The target is an anti-sigma factor antagonist from Gammaproteobacteria. The site addressed here is largely helical, with hydrophobic side chains flanked by charged ones, and the binder is an antibody Fv.

Target sequence: MGVTARSDAEKSQVIISVDGRFDFSQHKAFREAYKDASGKSTKFVVDLSDASYLDSSALGMLLLLREFVGADPKRVRITGANEDVARVLKIANFDKLFTVG

Starting design: VH: EVQLVESGGGLVQPGGSLRLSCAASGFIDDDDIFHWVRQAPGKGLEWVARIIDFYGIIRYADSVKGRFTISADTSKNTAYLQMNSLRAEDTAVYYCAKGSIEYLFSPFPVWGQGTLVTVSS VL: DIQMTQSPSSLSASVGDRVTITCRASQDVKLLLKNMLAWYQQKPGKAPKLLIYWTSNLESGVPSRFSGSGSGTDFTLTISSLQPEDFATYYCQQLAVFPLTFGQGTKVEIK

Residues are numbered sequentially along each chain, not by an antibody scheme. All structures and binding effects described here are computed, not measured.

At the outset, the heavy-chain loops reach target F24, H27, R31, L64 and E67, while light-chain leucines lie against target L59, L63, I91 and A92.

## Variant 1: heavy-chain F54W

The heavy-chain F54W variant is expected to bind about as well as the starting design. The larger ring keeps its contact with target R31 and reaches E32, while heavy-chain Y55 exchanges packing against target Y34 for a backbone hydrogen bond to target R31. The mutation is not kept.

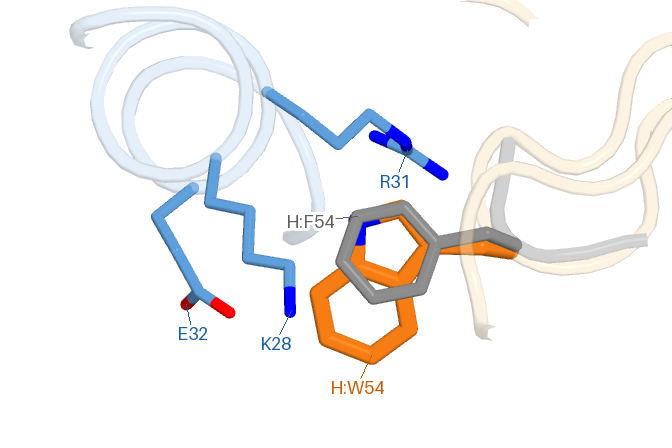
Heavy-chain F54W, with the old side chain gray, the new one orange, and target K28, R31 and E32 blue. Each close-up shows one of several predicted models, with close polar atoms joined by dashes; only those that persist from model to model count as bonds in the text.

## Variant 2: heavy-chain I57T

For heavy-chain I57T, predicted binding is higher. The smaller, more polar threonine leaves target L64 but stays against E67. Gains elsewhere may compensate: heavy-chain Y55 forms a backbone hydrogen bond to target R31, and heavy-chain I101 meets target H27. This becomes the working design.

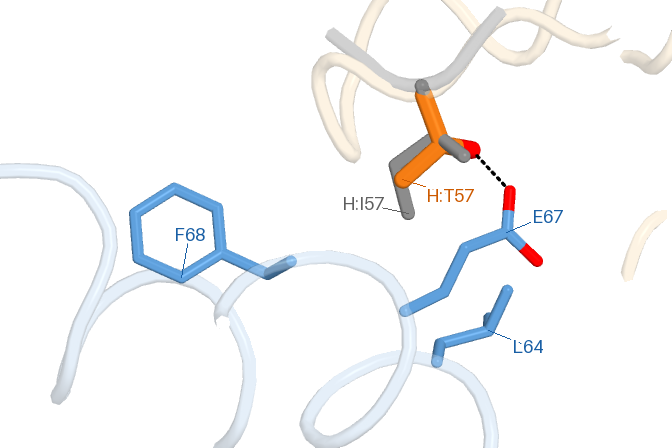
Heavy-chain I57T beside target L64, E67 and F68.

## Variant 3: heavy-chain E102R + light-chain L32A

Set against the working design, heavy-chain E102R + light-chain L32A is a stronger predicted binder. Arginine rests on target F24 as glutamate did, whereas alanine keeps target L59 but gives up G60, L63 and F94. Heavy-chain D30 also takes over from D29 in a salt bridge to target K28. The charge reversal, the reduced bulk or both may be responsible, and both mutations are carried forward.

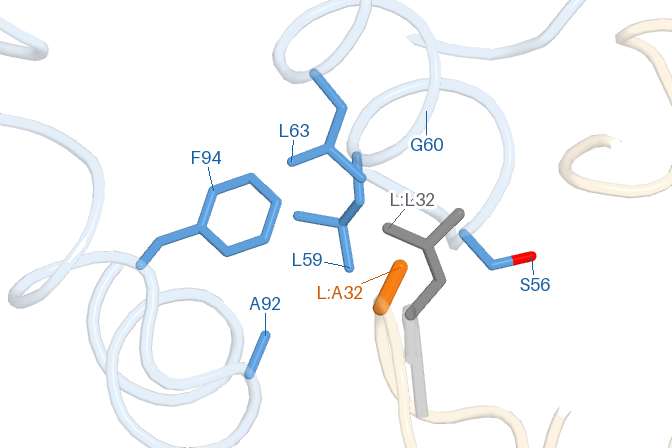
Light-chain L32A with target L59, G60, L63 and F94.

## Variant 4: heavy-chain D31P + Y55F

The heavy-chain D31P + Y55F variant is predicted to bind far less tightly than the working design. Phenylalanine still lies against target R31 and L64, but the tyrosine's hydrogen bonds to target H27 and R31 disappear. Proline touches target F24 and H27, yet removes a charge and may constrain its loop. Either mutation could be costly, and neither is kept.

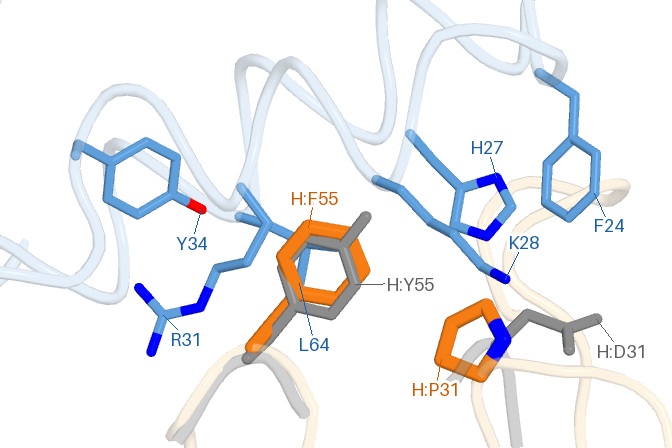
Heavy-chain D31P + Y55F among target F24, H27, R31 and L64.

## Variant 5: heavy-chain D31T + R50K

For heavy-chain D31T + R50K, computed binding is lower. Lysine preserves the salt bridge to target E67, and threonine touches target H27 as well as F24. However, heavy-chain D30 and F105 lose their packing against target K28 and G60, respectively, which may contribute. The working design is unchanged.

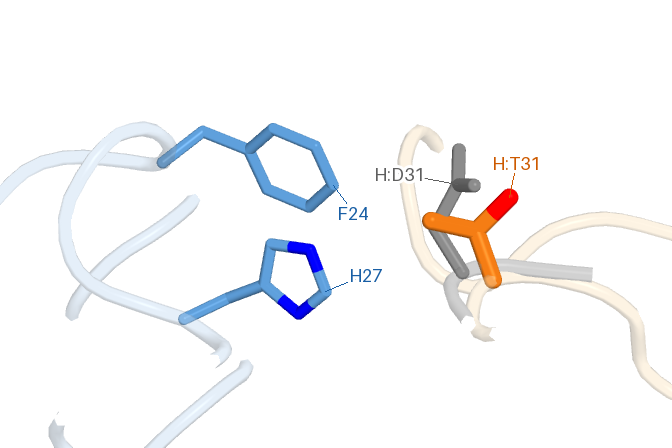
Heavy-chain D31T next to target F24 and H27.

## Variant 6: heavy-chain Y55F + R102T

Compared with the working design, heavy-chain Y55F + R102T is modelled as a weaker binder. Phenylalanine adds contacts with target Y34 and F68 but forfeits the hydrogen bonds to target H27 and R31. Threonine stays on target F24, without arginine's charge. The extra aromatic packing apparently cannot offset these changes, and the pair is dropped.

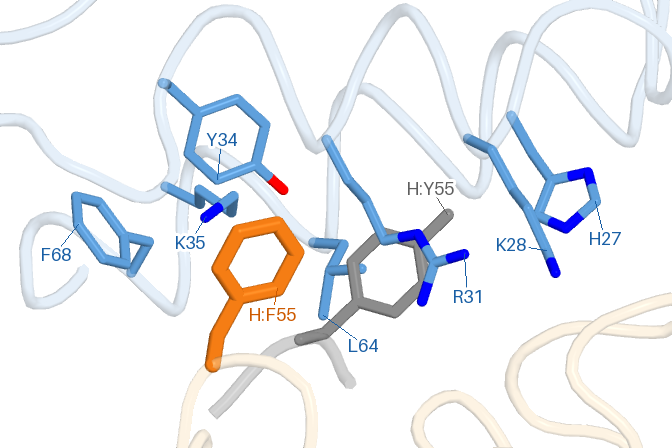
Heavy-chain Y55F with target H27, R31, Y34, L64 and F68.

## Variant 7: light-chain L33D + F98W

The light-chain L33D + F98W variant is expected to bind much less tightly than the working design. Leucine covered target L59, I91 and A92, whereas aspartate only grazes target S56. Tryptophan, like the phenylalanine before it, hardly reaches target E67. Putting a charge in place of hydrophobic packing is the likelier cause, though it is not tested alone. Neither mutation is retained.

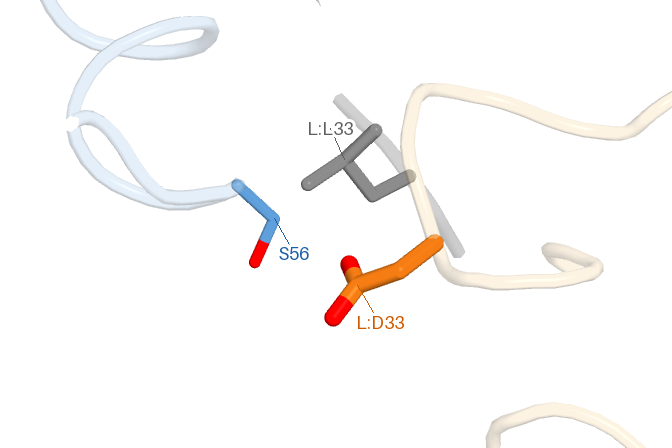
Light-chain L33D near target S56, with the old binder overlaid on the new pose.

## Variant 8: heavy-chain R102K

For heavy-chain R102K, predicted binding is essentially steady. Lysine keeps the contact with target F24 and adds a backbone hydrogen bond to target S57. Either long, cationic side chain seems to suit the aromatic ring, and the working design keeps arginine.

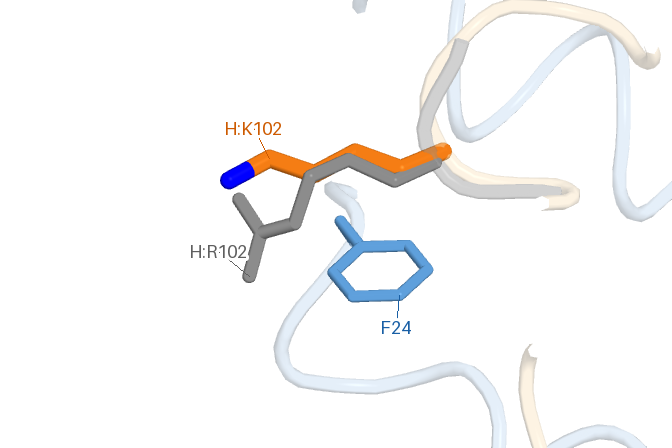
Heavy-chain R102K beside target F24.

## Variant 9: heavy-chain D31S + I101Y

Against the working design, heavy-chain D31S + I101Y is a weaker predicted binder. Serine remains on target F24, and the new tyrosine keeps isoleucine's contacts while hydrogen bonding to target H27. Heavy-chain Y55 loses its own bonds to that histidine, suggesting that the two tyrosines compete. The variant is set aside.

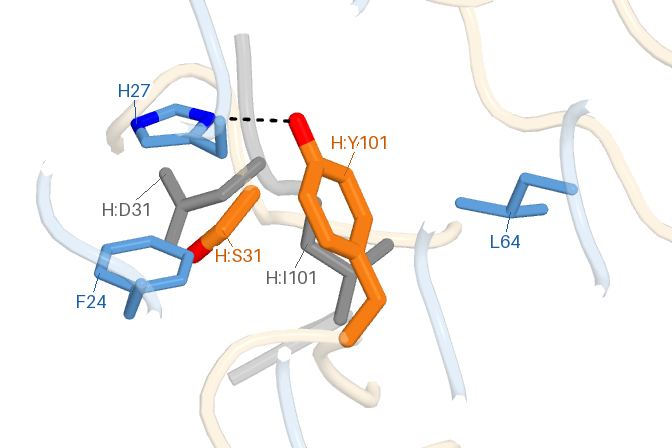
Heavy-chain D31S + I101Y with target F24, H27 and L64.

## Variant 10: heavy-chain D30E + R102P

The heavy-chain D30E + R102P variant is computed to bind far less tightly than the working design. Despite its identical charge, the longer glutamate loses the salt bridge to target K28. Proline makes no stable target contact, and heavy-chain D31 also leaves target F24. Both mutations plausibly loosen this part of the interface, and both are discarded.

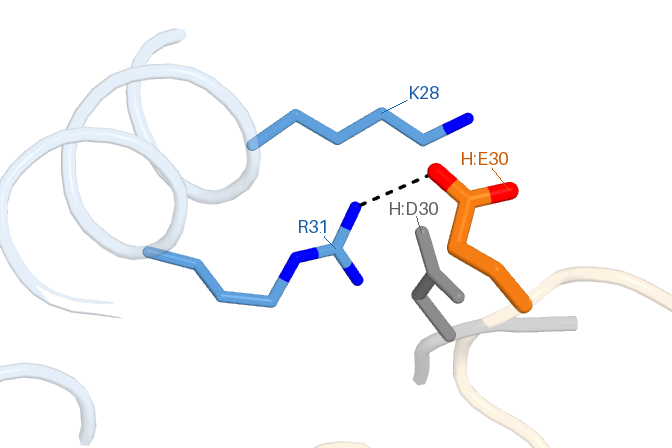
Heavy-chain D30E near target K28 and R31, with the old binder overlaid on the new pose.

## Variant 11: heavy-chain D53P + T57L

For heavy-chain D53P + T57L, modelled binding is higher. Leucine keeps the contact with target E67 and restores hydrophobic packing against L64. Neither aspartate nor proline holds a stable target contact, so any effect there is probably on loop shape. Reaching target L64 may not be the whole explanation, since the original isoleucine did so too. Although heavy-chain Y55 loses its hydrogen bonds to target H27, this becomes the working design.

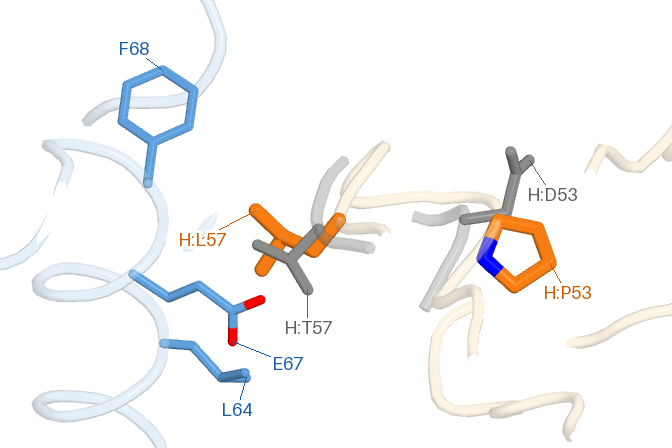
Heavy-chain D53P + T57L with target L64, E67 and F68.

## Variant 12: heavy-chain I52F

Relative to the new working design, heavy-chain I52F is a weaker predicted binder. Phenylalanine presses against target L64, which isoleucine only brushed, and heavy-chain D31 shifts from target F24 to a hydrogen bond with target H27. The contacts do not clearly explain the decline, although crowding is possible. Isoleucine stays.

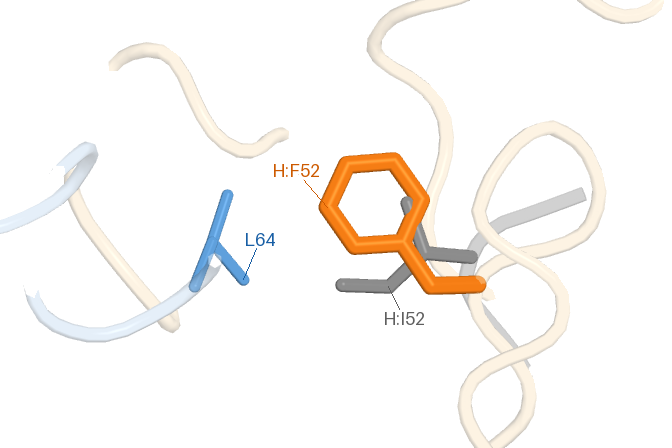
Heavy-chain I52F beside target L64.

## Variant 13: heavy-chain I52R + L57P

The heavy-chain I52R + L57P variant is predicted to bind far less tightly than the working design. Its placement on the target is too uncertain for contacts to be assigned. A charge near target L64, or a proline replacing the leucine that covered it, could be disruptive. Neither is adopted.

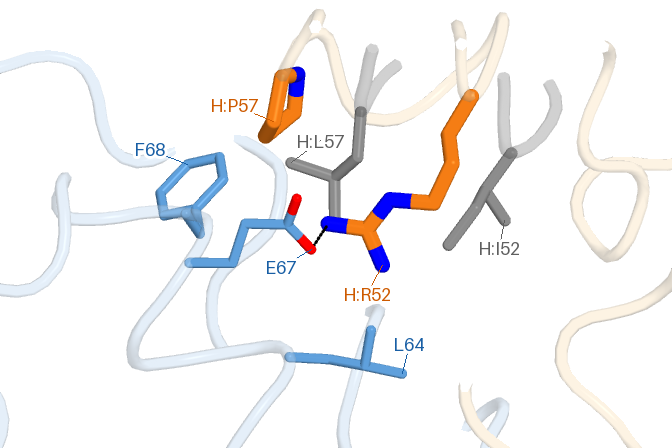
Heavy-chain I52R + L57P with target L64, E67 and F68.

## Variant 14: heavy-chain D31G + F54L

For heavy-chain D31G + F54L, expected binding is lower. Leucine preserves the backbone hydrogen bond to target R31 and adds packing there, but glycine loses the aspartate's contact with target F24. That loss, or a more flexible loop, may account for the result. The working design stands.

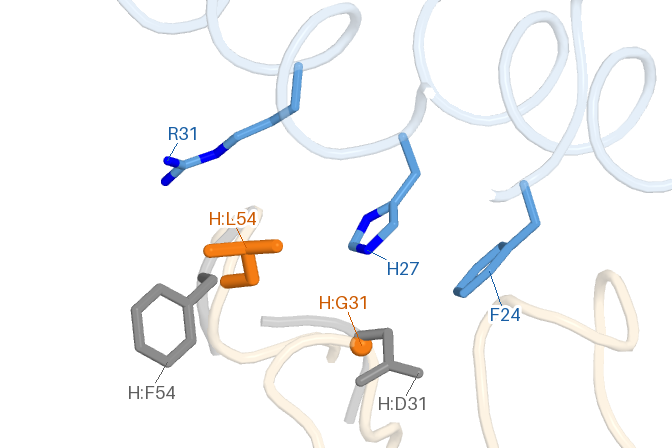
Heavy-chain D31G + F54L near target F24, H27 and R31.

## Variant 15: heavy-chain R50H + R102M

Set against the working design, heavy-chain R50H + R102M is modelled as a much weaker binder. Histidine, shorter and mostly neutral, loses the salt bridge to target E67. Methionine still touches target F24 but carries no charge. The broken bridge is a plausible cause, though the two effects cannot be separated. Both arginines remain.

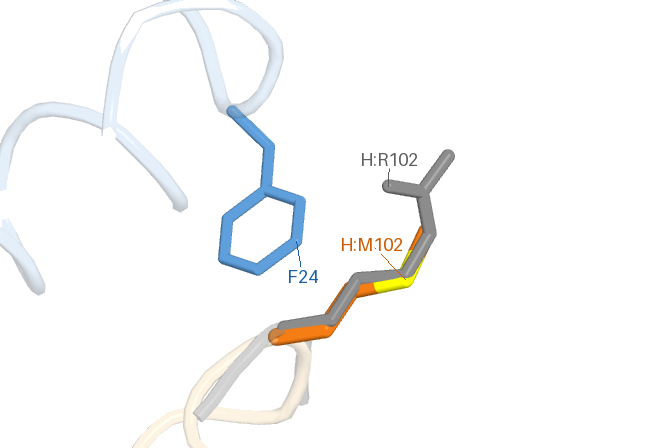
Heavy-chain R102M next to target F24.

## Variant 16: heavy-chain D31G + Y55F

The heavy-chain D31G + Y55F variant is expected to bind far less tightly than the working design. Glycine leaves target F24, and heavy-chain D30 loses its packing against target K28. Phenylalanine keeps target R31 and L64 and adds Y34. Because the working design already lacks the tyrosine's hydrogen bonds to target H27, their loss cannot explain this result. The pair is not kept.

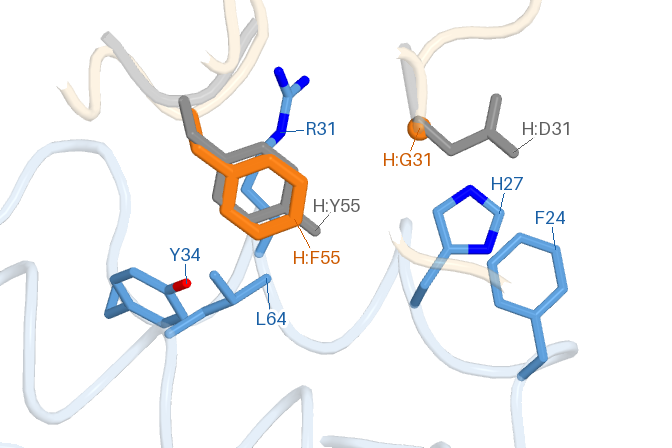
Heavy-chain D31G + Y55F among target F24, H27, R31, Y34 and L64.

## The resulting design and the target's preferences

The best design overall is variant 11, which carries heavy-chain D53P + T57L + E102R and light-chain L32A, with heavy-chain position 57 having passed from isoleucine through threonine to leucine. It is predicted to bind far more tightly than the starting design, and its interface is modelled with confidence.

Final design: VH: EVQLVESGGGLVQPGGSLRLSCAASGFIDDDDIFHWVRQAPGKGLEWVARIIPFYGLIRYADSVKGRFTISADTSKNTAYLQMNSLRAEDTAVYYCAKGSIRYLFSPFPVWGQGTLVTVSS VL: DIQMTQSPSSLSASVGDRVTITCRASQDVKLALKNMLAWYQQKPGKAPKLLIYWTSNLESGVPSRFSGSGSGTDFTLTISSLQPEDFATYYCQQLAVFPLTFGQGTKVEIK

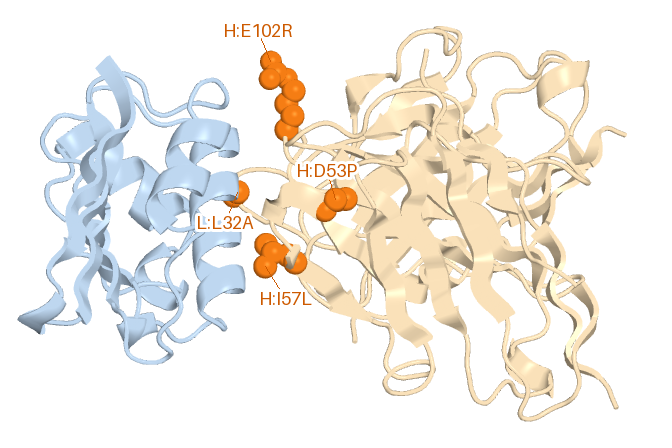
The final complex, with the target pale blue, the binder pale orange, and side chains that differ from the start as orange spheres.

The predictions favor a hydrophobic center built from side chains of moderate size. Heavy-chain Y55, L57, I101 and F105 surround target L64, light-chain L31 meets target L63, and light-chain L33 covers target L59, I91 and A92. Extra bulk at heavy-chain 52 or 54 brings no predicted benefit. Alanine at light-chain 32 and proline at heavy-chain 53 belong to favored pairs, though neither is tested alone.

Around this center, the predictions favor complementary charges: heavy-chain R50 and R59 facing target E67, and heavy-chain D30 beside target K28 and R31. They also favor arginine or lysine at heavy-chain 102, against target F24.

Heavy-chain D31 and Y55 are best retained, since every variant replacing either has lower predicted binding, although always alongside a second mutation. With the same caveat, the predictions argue against a charge at light-chain 33 or heavy-chain 52, proline at heavy-chain 57 or 102, and mutations that break the salt bridges of heavy-chain D30 or R50.